# A minibinder against a phage ABA sandwich domain

A tryptophan on a β-strand, with isoleucines around it and aspartates nearby, marked the binding site on the target, a phage ABA sandwich domain-containing protein from a viral metagenome. All structures here were computed, and each outcome reflects a prediction about the interface, with no affinity ever measured.

Target sequence: MEGRVNQEQIDLIATKVMGWKRQHACGIEWWADESFRIISDCEATGVIIDVDDFNPYECWGSAGMVWDKLVELGYRLLAQGITEGCMATWITEDSTDSTGICGGFTEAIAQAALKIAEGGVER

Starting minibinder, 71 residues: PSELEMLYYLVKDGFPVNEKLVRKAIRKTLGPAFLKENGISVDEVIDLIMSSKSAKEWLRKLREKLERARQ

In silico complex, binder last:
Amino acid sequence: MEGRVNQEQIDLIATKVMGWKRQHACGIEWWADESFRIISDCEATGVIIDVDDFNPYECWGSAGMVWDKLVELGYRLLAQGITEGCMATWITEDSTDSTGICGGFTEAIAQAALKIAEGGVER
Amino acid sequence: PSELEMLYYLVKDGFPVNEKLVRKAIRKTLGPAFLKENGISVDEVIDLIMSSKSAKEWLRKLREKLERARQ
């Protein structure tokens, strides 16, 4: 299992794929989408997730959020298990790309998101 | 804004969305020892904040609660 060494990758997925901003106050850090603002009289209607709780490599809930966001962004996604492990494929109008073999579905989804985030300027 | 004022806004806006995060913020800001020494639970802090209409009202209610607890 990867730990803090992978936080940069998780942060990239959070910022580039999910579109979240890192915010901090009151001894905690959290991811929030741009619709959430902590100011007077503000009603929160967006996403707010403790930075410590978002890990699409290890957590199905986090990976599910990533999957749903990628579908919202227009990607067609395939996730498949084979004898050697798991992989994910994402399809656009112009390309089809895949991860390599990953140890599980959450890792495969997260790796797809990371590759998209690293090349996301094109999208 | 002070950290206690920021706690008001975080709880007000965050409690409907992520109660776990809000409770963590309360414990981090006030401290578990402080809460225990003054006989104040995290739930009571949430109630004080959610019943307040401003950060000033929240701070006043908190001060009054602490003064009563120390008597």

The starting design met the target with two helices and the loop between them. Helix 1 lay against target C26, I28, W30, F36, I38, I39, A44 and I48, and the loop hydrogen-bonded to the backbone of target I48. Helix 2 ran from target D50, D52 and D53 across I28 and W30 to C26 and G27. Each trial made one mutation in the parent sequence, meaning the best binder design up to that point.

Trial 1. With T29V, in helix 2, the design was predicted to roughly match the parent sequence as a binder. Binder T29 had hydrogen-bonded to the backbone of target C26, whereas valine, similar in shape but lacking a hydroxyl, simply rested against that residue. Binder Y9 also lost target I39, and binder L10 lost target I28. The hydrogen bond seemed dispensable when packing replaced it, but T29 was kept.

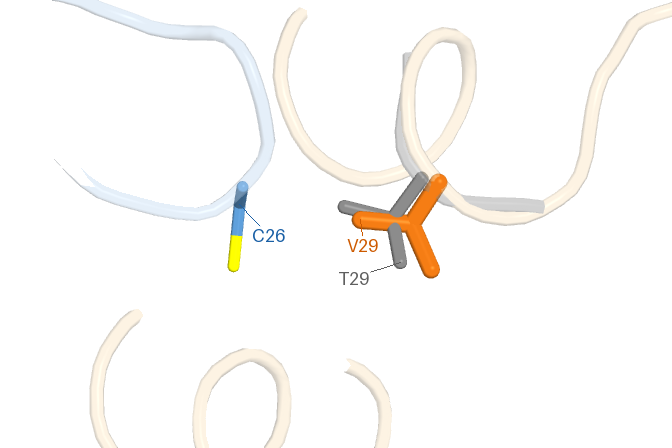
T29V beside target C26, with the old side chain in gray, the new one in orange and the target residue in blue. Dashes in these pictures mark polar contacts in a single prediction; a bond that most other predictions lack is treated as absent in the text.

Trial 2. In the presence of K24I, in helix 2, predicted binding appeared diminished. Binder K24 had laid its aliphatic stem on target I28 and formed salt bridges with target D50 and D52. Isoleucine only grazed I28 and D50, and had no charge to offer the acidic patch. A new hydrogen bond from binder K28 to the backbone of target G27 evidently did not compensate, and the mutation was dropped.

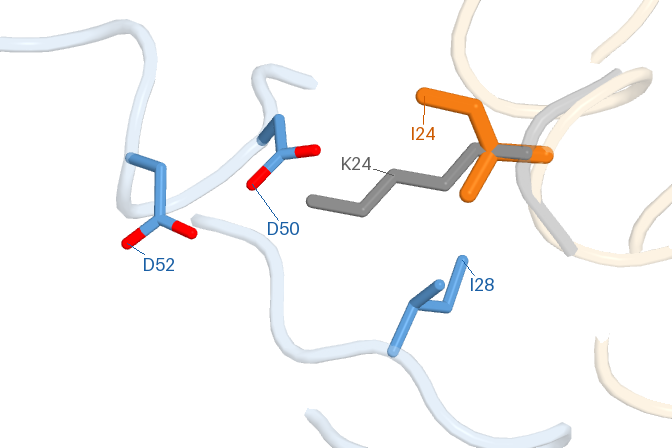
K24I with target I28, D50 and D52.

Trial 3. What L7F, in helix 1, did to modelled binding was weaken it. Phenylalanine touched target C26 as leucine had, but binder E3 lost its contact with C26 and binder T29 lost its hydrogen bond there. The larger ring may have pushed its neighbours away from this target loop. L7 stayed.

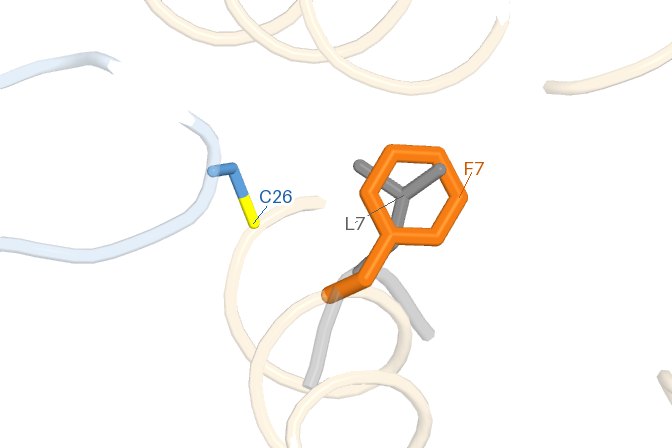
L7F with target C26.

Trial 4. The design carrying Y9I, in helix 1, was expected to bind about as well as the parent sequence. Tyrosine had covered target I38 and I39, while isoleucine reached only I38, and binder E3 came away from target C26. The aromatic ring therefore seemed inessential, although the parent sequence remained unchanged.

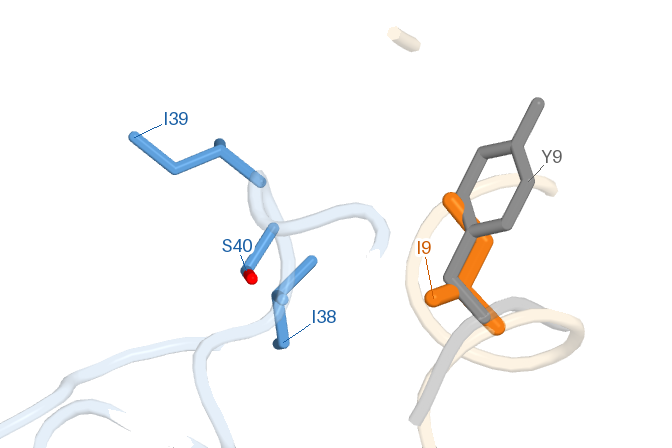
Y9I with target I38, I39 and S40.

Trial 5. With M6I in helix 1, computed binding appeared essentially unaffected. Methionine had only brushed target A25, C26 and I38. Isoleucine settled against C26, but binder L10 lost its contact with target I28, so the gain and loss may have cancelled. The mutation was not carried forward.

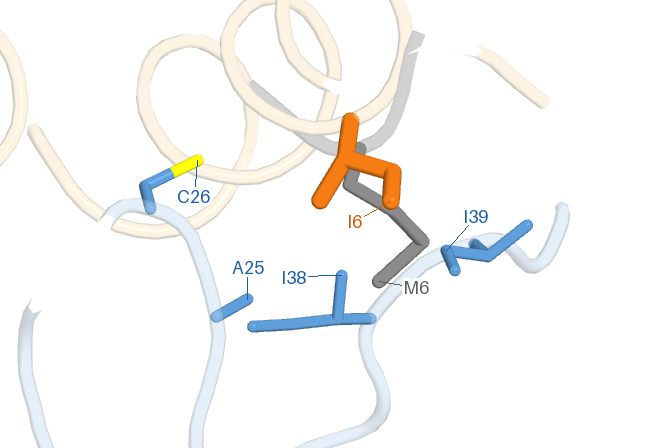
M6I with target A25, C26, I38 and I39.

Trial 6. The effect of T29D was to weaken predicted binding greatly. Threonine had hydrogen-bonded to the backbone of target C26, but the aspartate variant could not be placed reliably on the target, leaving its contacts unknown. Since valine had been tolerated, the likely problem was the cost of burying a negative charge against this loop, more than the loss of the hydroxyl. T29 was retained.

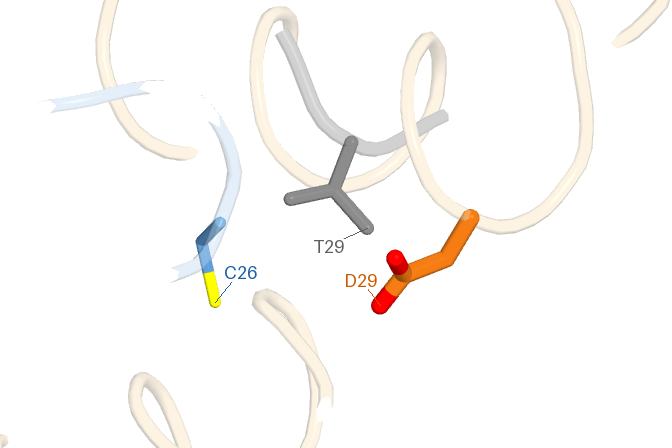
T29D laid onto the parent's pose, with target C26.

Trial 7. Against A25M, in helix 2, the parent sequence was predicted to be by far the better binder. Binder A25 had sat against target I28. Methionine reached target W30 as well, and binder K28 gained contact with target I28. However, binder L10 lost target C26 and I28, and binder L21 also lost I28. The long side chain probably wedged apart a closely fitted hydrophobic patch, and alanine was kept.

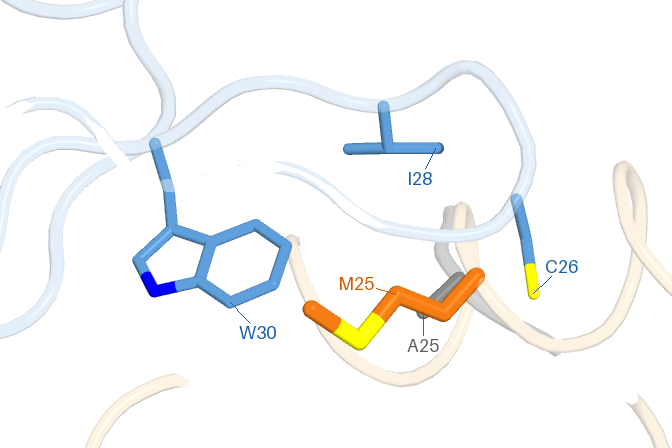
A25M with target C26, I28 and W30.

Trial 8. In the presence of L21Q, in helix 2, modelled binding appeared sharply diminished. Leucine had nestled among target I28, W30, I48 and D50, whereas the glutamine variant gave no dependable bound structure. A polar amide was probably ill suited to this largely nonpolar surface, where it would shed water with few hydrogen-bond partners in return. L21 stayed.

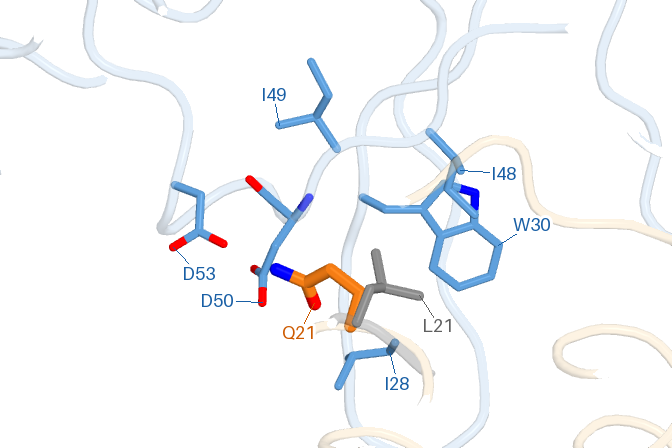
L21Q laid onto the parent's pose, with target I28, W30, I48, I49, D50 and D53.

Trial 9. What G14M, in helix 1, did to predicted binding was strengthen it. Glycine had made only glancing contact with target F36, while methionine extended onto target I28, W30 and I48. Its flexible, nonpolar side chain apparently filled vacant space, outweighing the contacts lost between binder E3 and target C26 and between binder V17 and target A44. G14M entered the parent sequence.

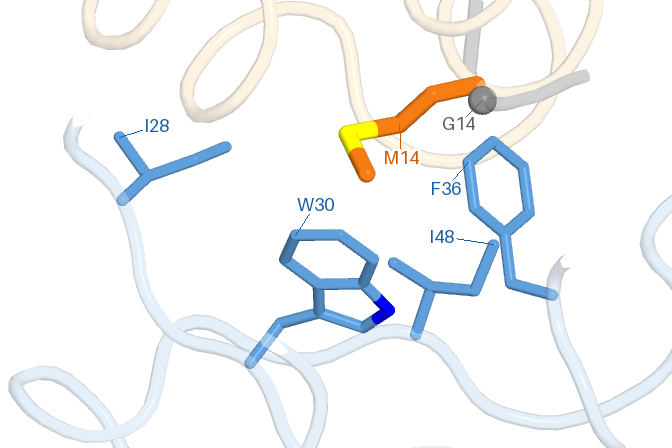
G14M with target I28, W30, F36 and I48.

Trial 10. When K24L was added, the parent sequence remained much the better binder in the prediction. Lysine had rested on target I28 and paired with target D50 and D52, but no trustworthy placement emerged for the leucine variant. As with isoleucine, a hydrophobic side chain seemed unable to stand in for the positive charge. The mutation was discarded.

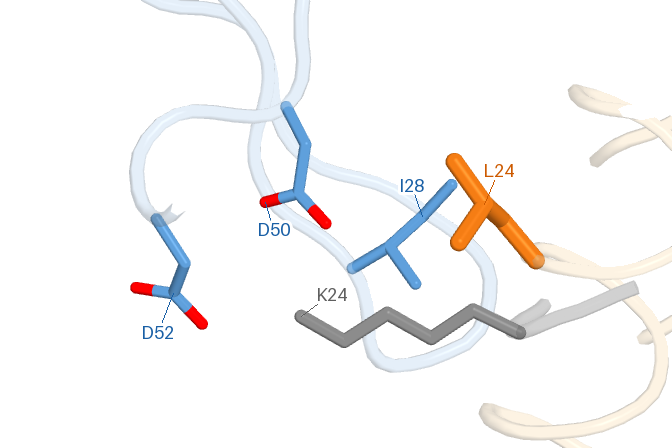
K24L laid onto the parent's pose, with target I28, D50 and D52.

Trial 11. With K24H, computed binding appeared greatly reduced. The variant's position on the target was too uncertain for its contacts to be read. Histidine is shorter than lysine and mostly uncharged at neutral pH, so it probably could not reproduce the salt bridges to target D50 and D52. Polarity alone seemed insufficient, and K24 stayed.

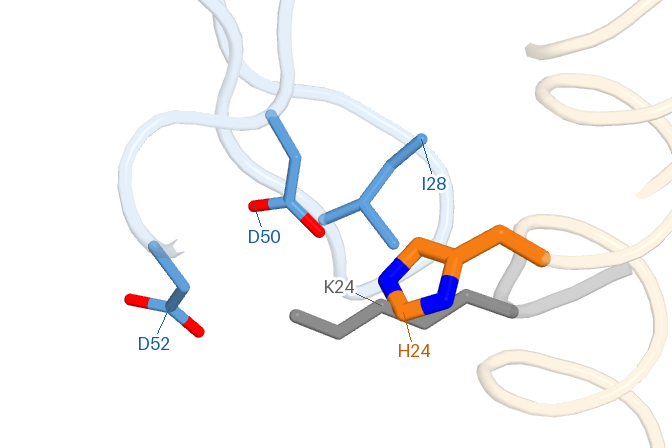
K24H laid onto the parent's pose, with target I28, D50 and D52.

Trial 12. The effect of D13N, in helix 1, was to strengthen modelled binding. Aspartate had leaned on target F36, whereas asparagine hydrogen-bonded to the backbone of target I38, although binder M14 lost target I28. Unlike a carboxylate, an amide can donate a hydrogen bond, and removing a charge beside a hydrophobic loop may also have helped. The parent sequence now carried D13N+G14M.

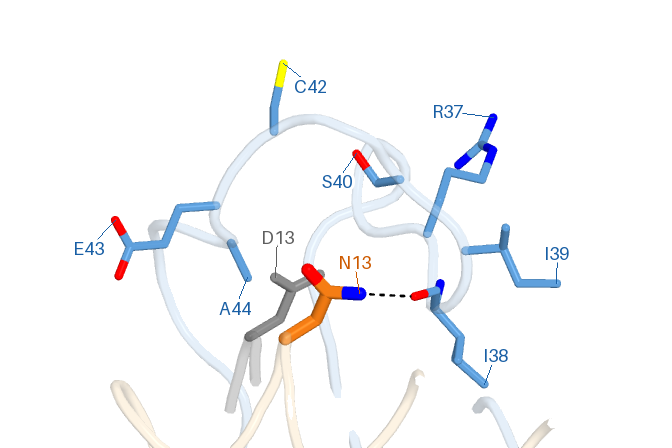
D13N with target R37, I38, I39, S40, C42, E43 and A44.

Trial 13. The design with N18Y, in the loop between the helices, was predicted to bind less well than the parent sequence. Asparagine had hydrogen-bonded to the backbone of target I48. Tyrosine instead bonded to the backbone of target V47 and lay against that residue. Binder N13 gained packing and a backbone-to-backbone hydrogen bond with target A44, but binder Y9 lost target I38 and binder V17 lost target I48. The new contacts seemed worth less than those they displaced, and N18 was kept.

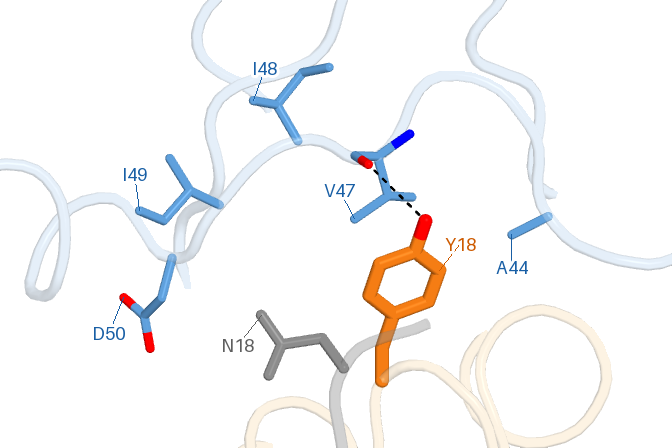
N18Y with target A44, V47, I48, I49 and D50.

Trial 14. In the presence of K24A, predicted binding appeared diminished. Alanine scarcely reached target I28, and the salt bridges to target D50 and D52 were gone. Because even a small residue fell short, crowding alone was unlikely to explain the losses at this position, which pointed to a need for lysine's charge and reach. The contacts did not explain why leucine and histidine fared worse than alanine and isoleucine. K24 was retained.

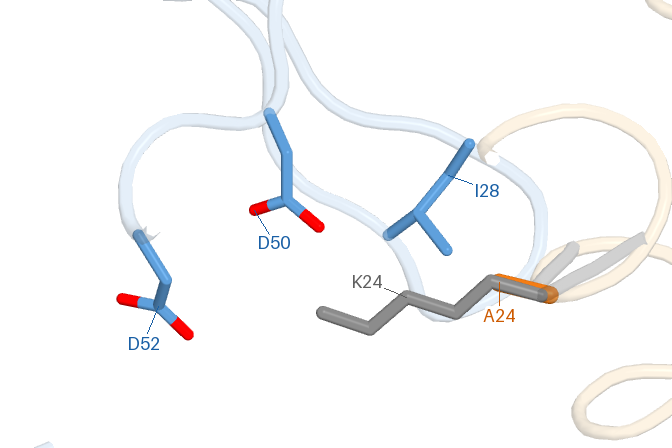
K24A with target I28, D50 and D52.

Trial 15. What K20R, in helix 2, did to computed binding was leave it about as it was. Arginine made the same salt bridge to target D53 as lysine, and no other contact changed. Either long, positive side chain seemed to serve, and the parent sequence kept K20.

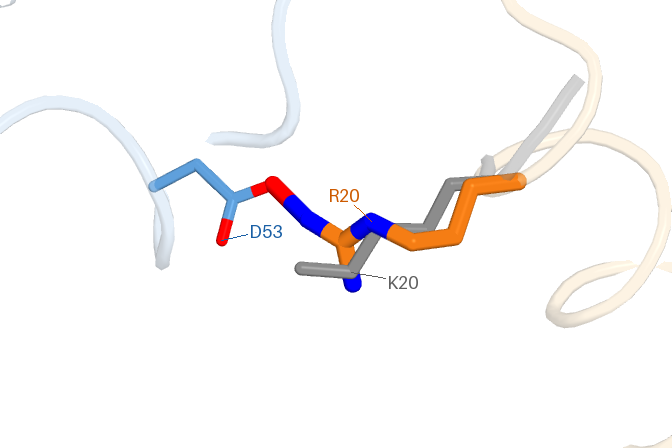
K20R with target D53.

Trial 16. With L10V, in helix 1, the design was expected to be about level with the parent sequence as a binder. Leucine had touched target C26, I28 and W30. The shorter valine kept C26 and exchanged the others for target I38, which binder M14 also picked up. Hydrophobic packing was apparently redistributed without net gain, so L10 stayed.

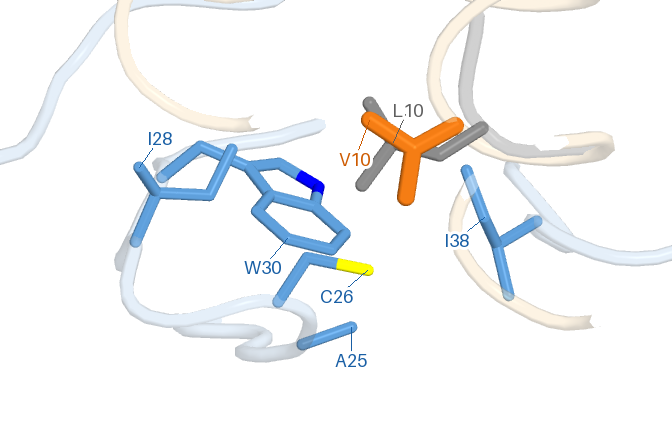
L10V with target A25, C26, I28, W30 and I38.

Trial 17. In the presence of E19P, modelled binding appeared largely unaffected. Neither glutamate nor proline made lasting contact with the target. Binder position 19 lay at the start of helix 2, where proline is usually accommodated more easily than in mid-helix, which may explain the tolerance. The mutation was not adopted.

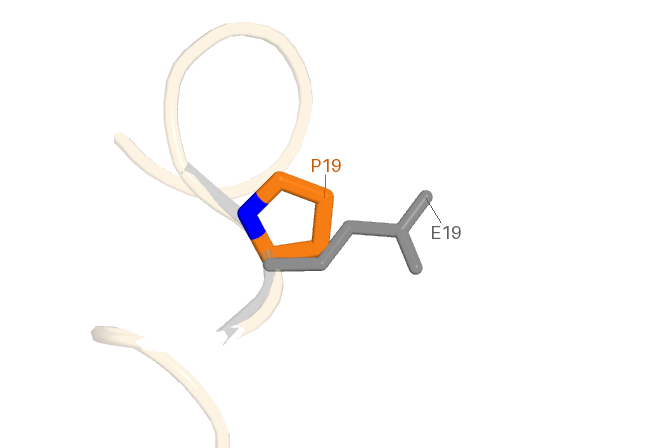
E19P, with no target residue near enough to be drawn.

Trial 18. Y9H left predicted binding much as it was. Histidine lay against target I38 and I39, as tyrosine had. Together with Y9I, this suggested that the position accepted quite different side chains able to rest on this target loop. Y9 was kept.

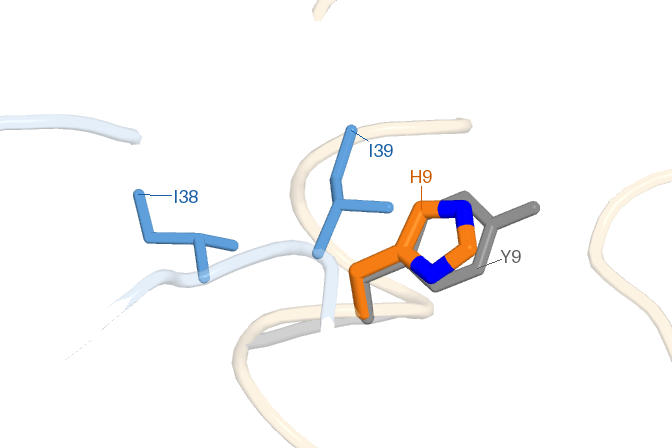
Y9H with target I38 and I39.

Trial 19. The design carrying K28I, in helix 2, was computed to bind about as well as the parent sequence. Isoleucine took over lysine's contact with target G27, while target I38 gained binder L10 and lost binder Y9. Unlike binder K24, this lysine had formed no salt bridge with the target, which probably made its charge dispensable. The parent sequence was unchanged.

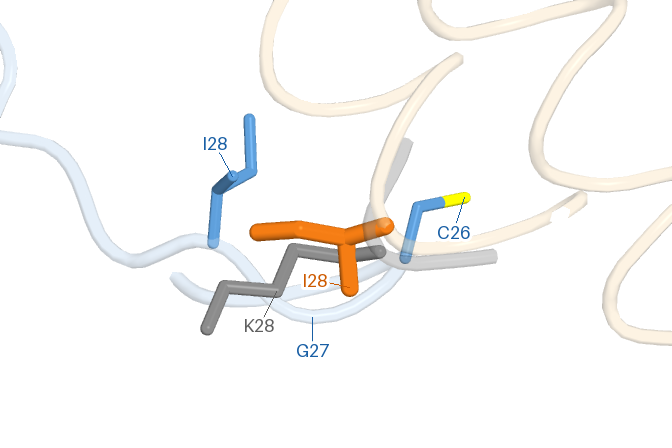
K28I with target C26, G27 and I28.

The best design overall carried D13N+G14M. It was predicted to bind far better than the starting design, and its interface was modelled with confidence.

Final sequence: PSELEMLYYLVKNMFPVNEKLVRKAIRKTLGPAFLKENGISVDEVIDLIMSSKSAKEWLRKLREKLERARQ

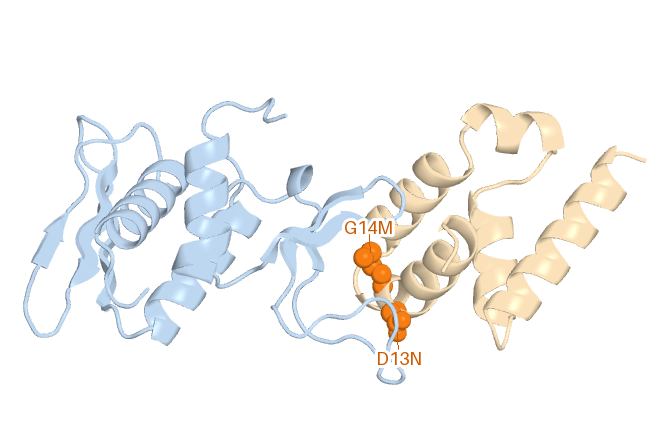
The whole final complex, with the target in pale blue, the binder in pale orange and the side chains changed by D13N+G14M as orange spheres.

For this target, the predictions favored a closely fitted hydrophobic centre bordered by specific polar contacts. Binder L10, M14, V17, L21 and A25 covered the surface around target I28, W30 and I48, with M14 resting on target W30, F36 and I48 in the final model. The preferred size appeared to depend on the room available: methionine helped at binder position 14 but was very costly at position 25, where alanine fitted. Position 21 favored nonpolar leucine, while position 10 accepted leucine or valine.

Around that centre, the predictions favored asparagines at binder positions 13 and 18, bonded to the backbone of target I38 and I48 respectively. They also favored positive charge facing the target's aspartates, with lysine at binder position 24 for D50 and D52, and lysine or arginine at position 20 for D53. Threonine or valine served at binder position 29, and positions 6, 9, 19 and 28 tolerated the substitutions tried. The binder changes to avoid, by these predictions, were an uncharged residue at 24, a polar amide at 21, a negative charge at 29, and added bulk at 7, 18 or 25.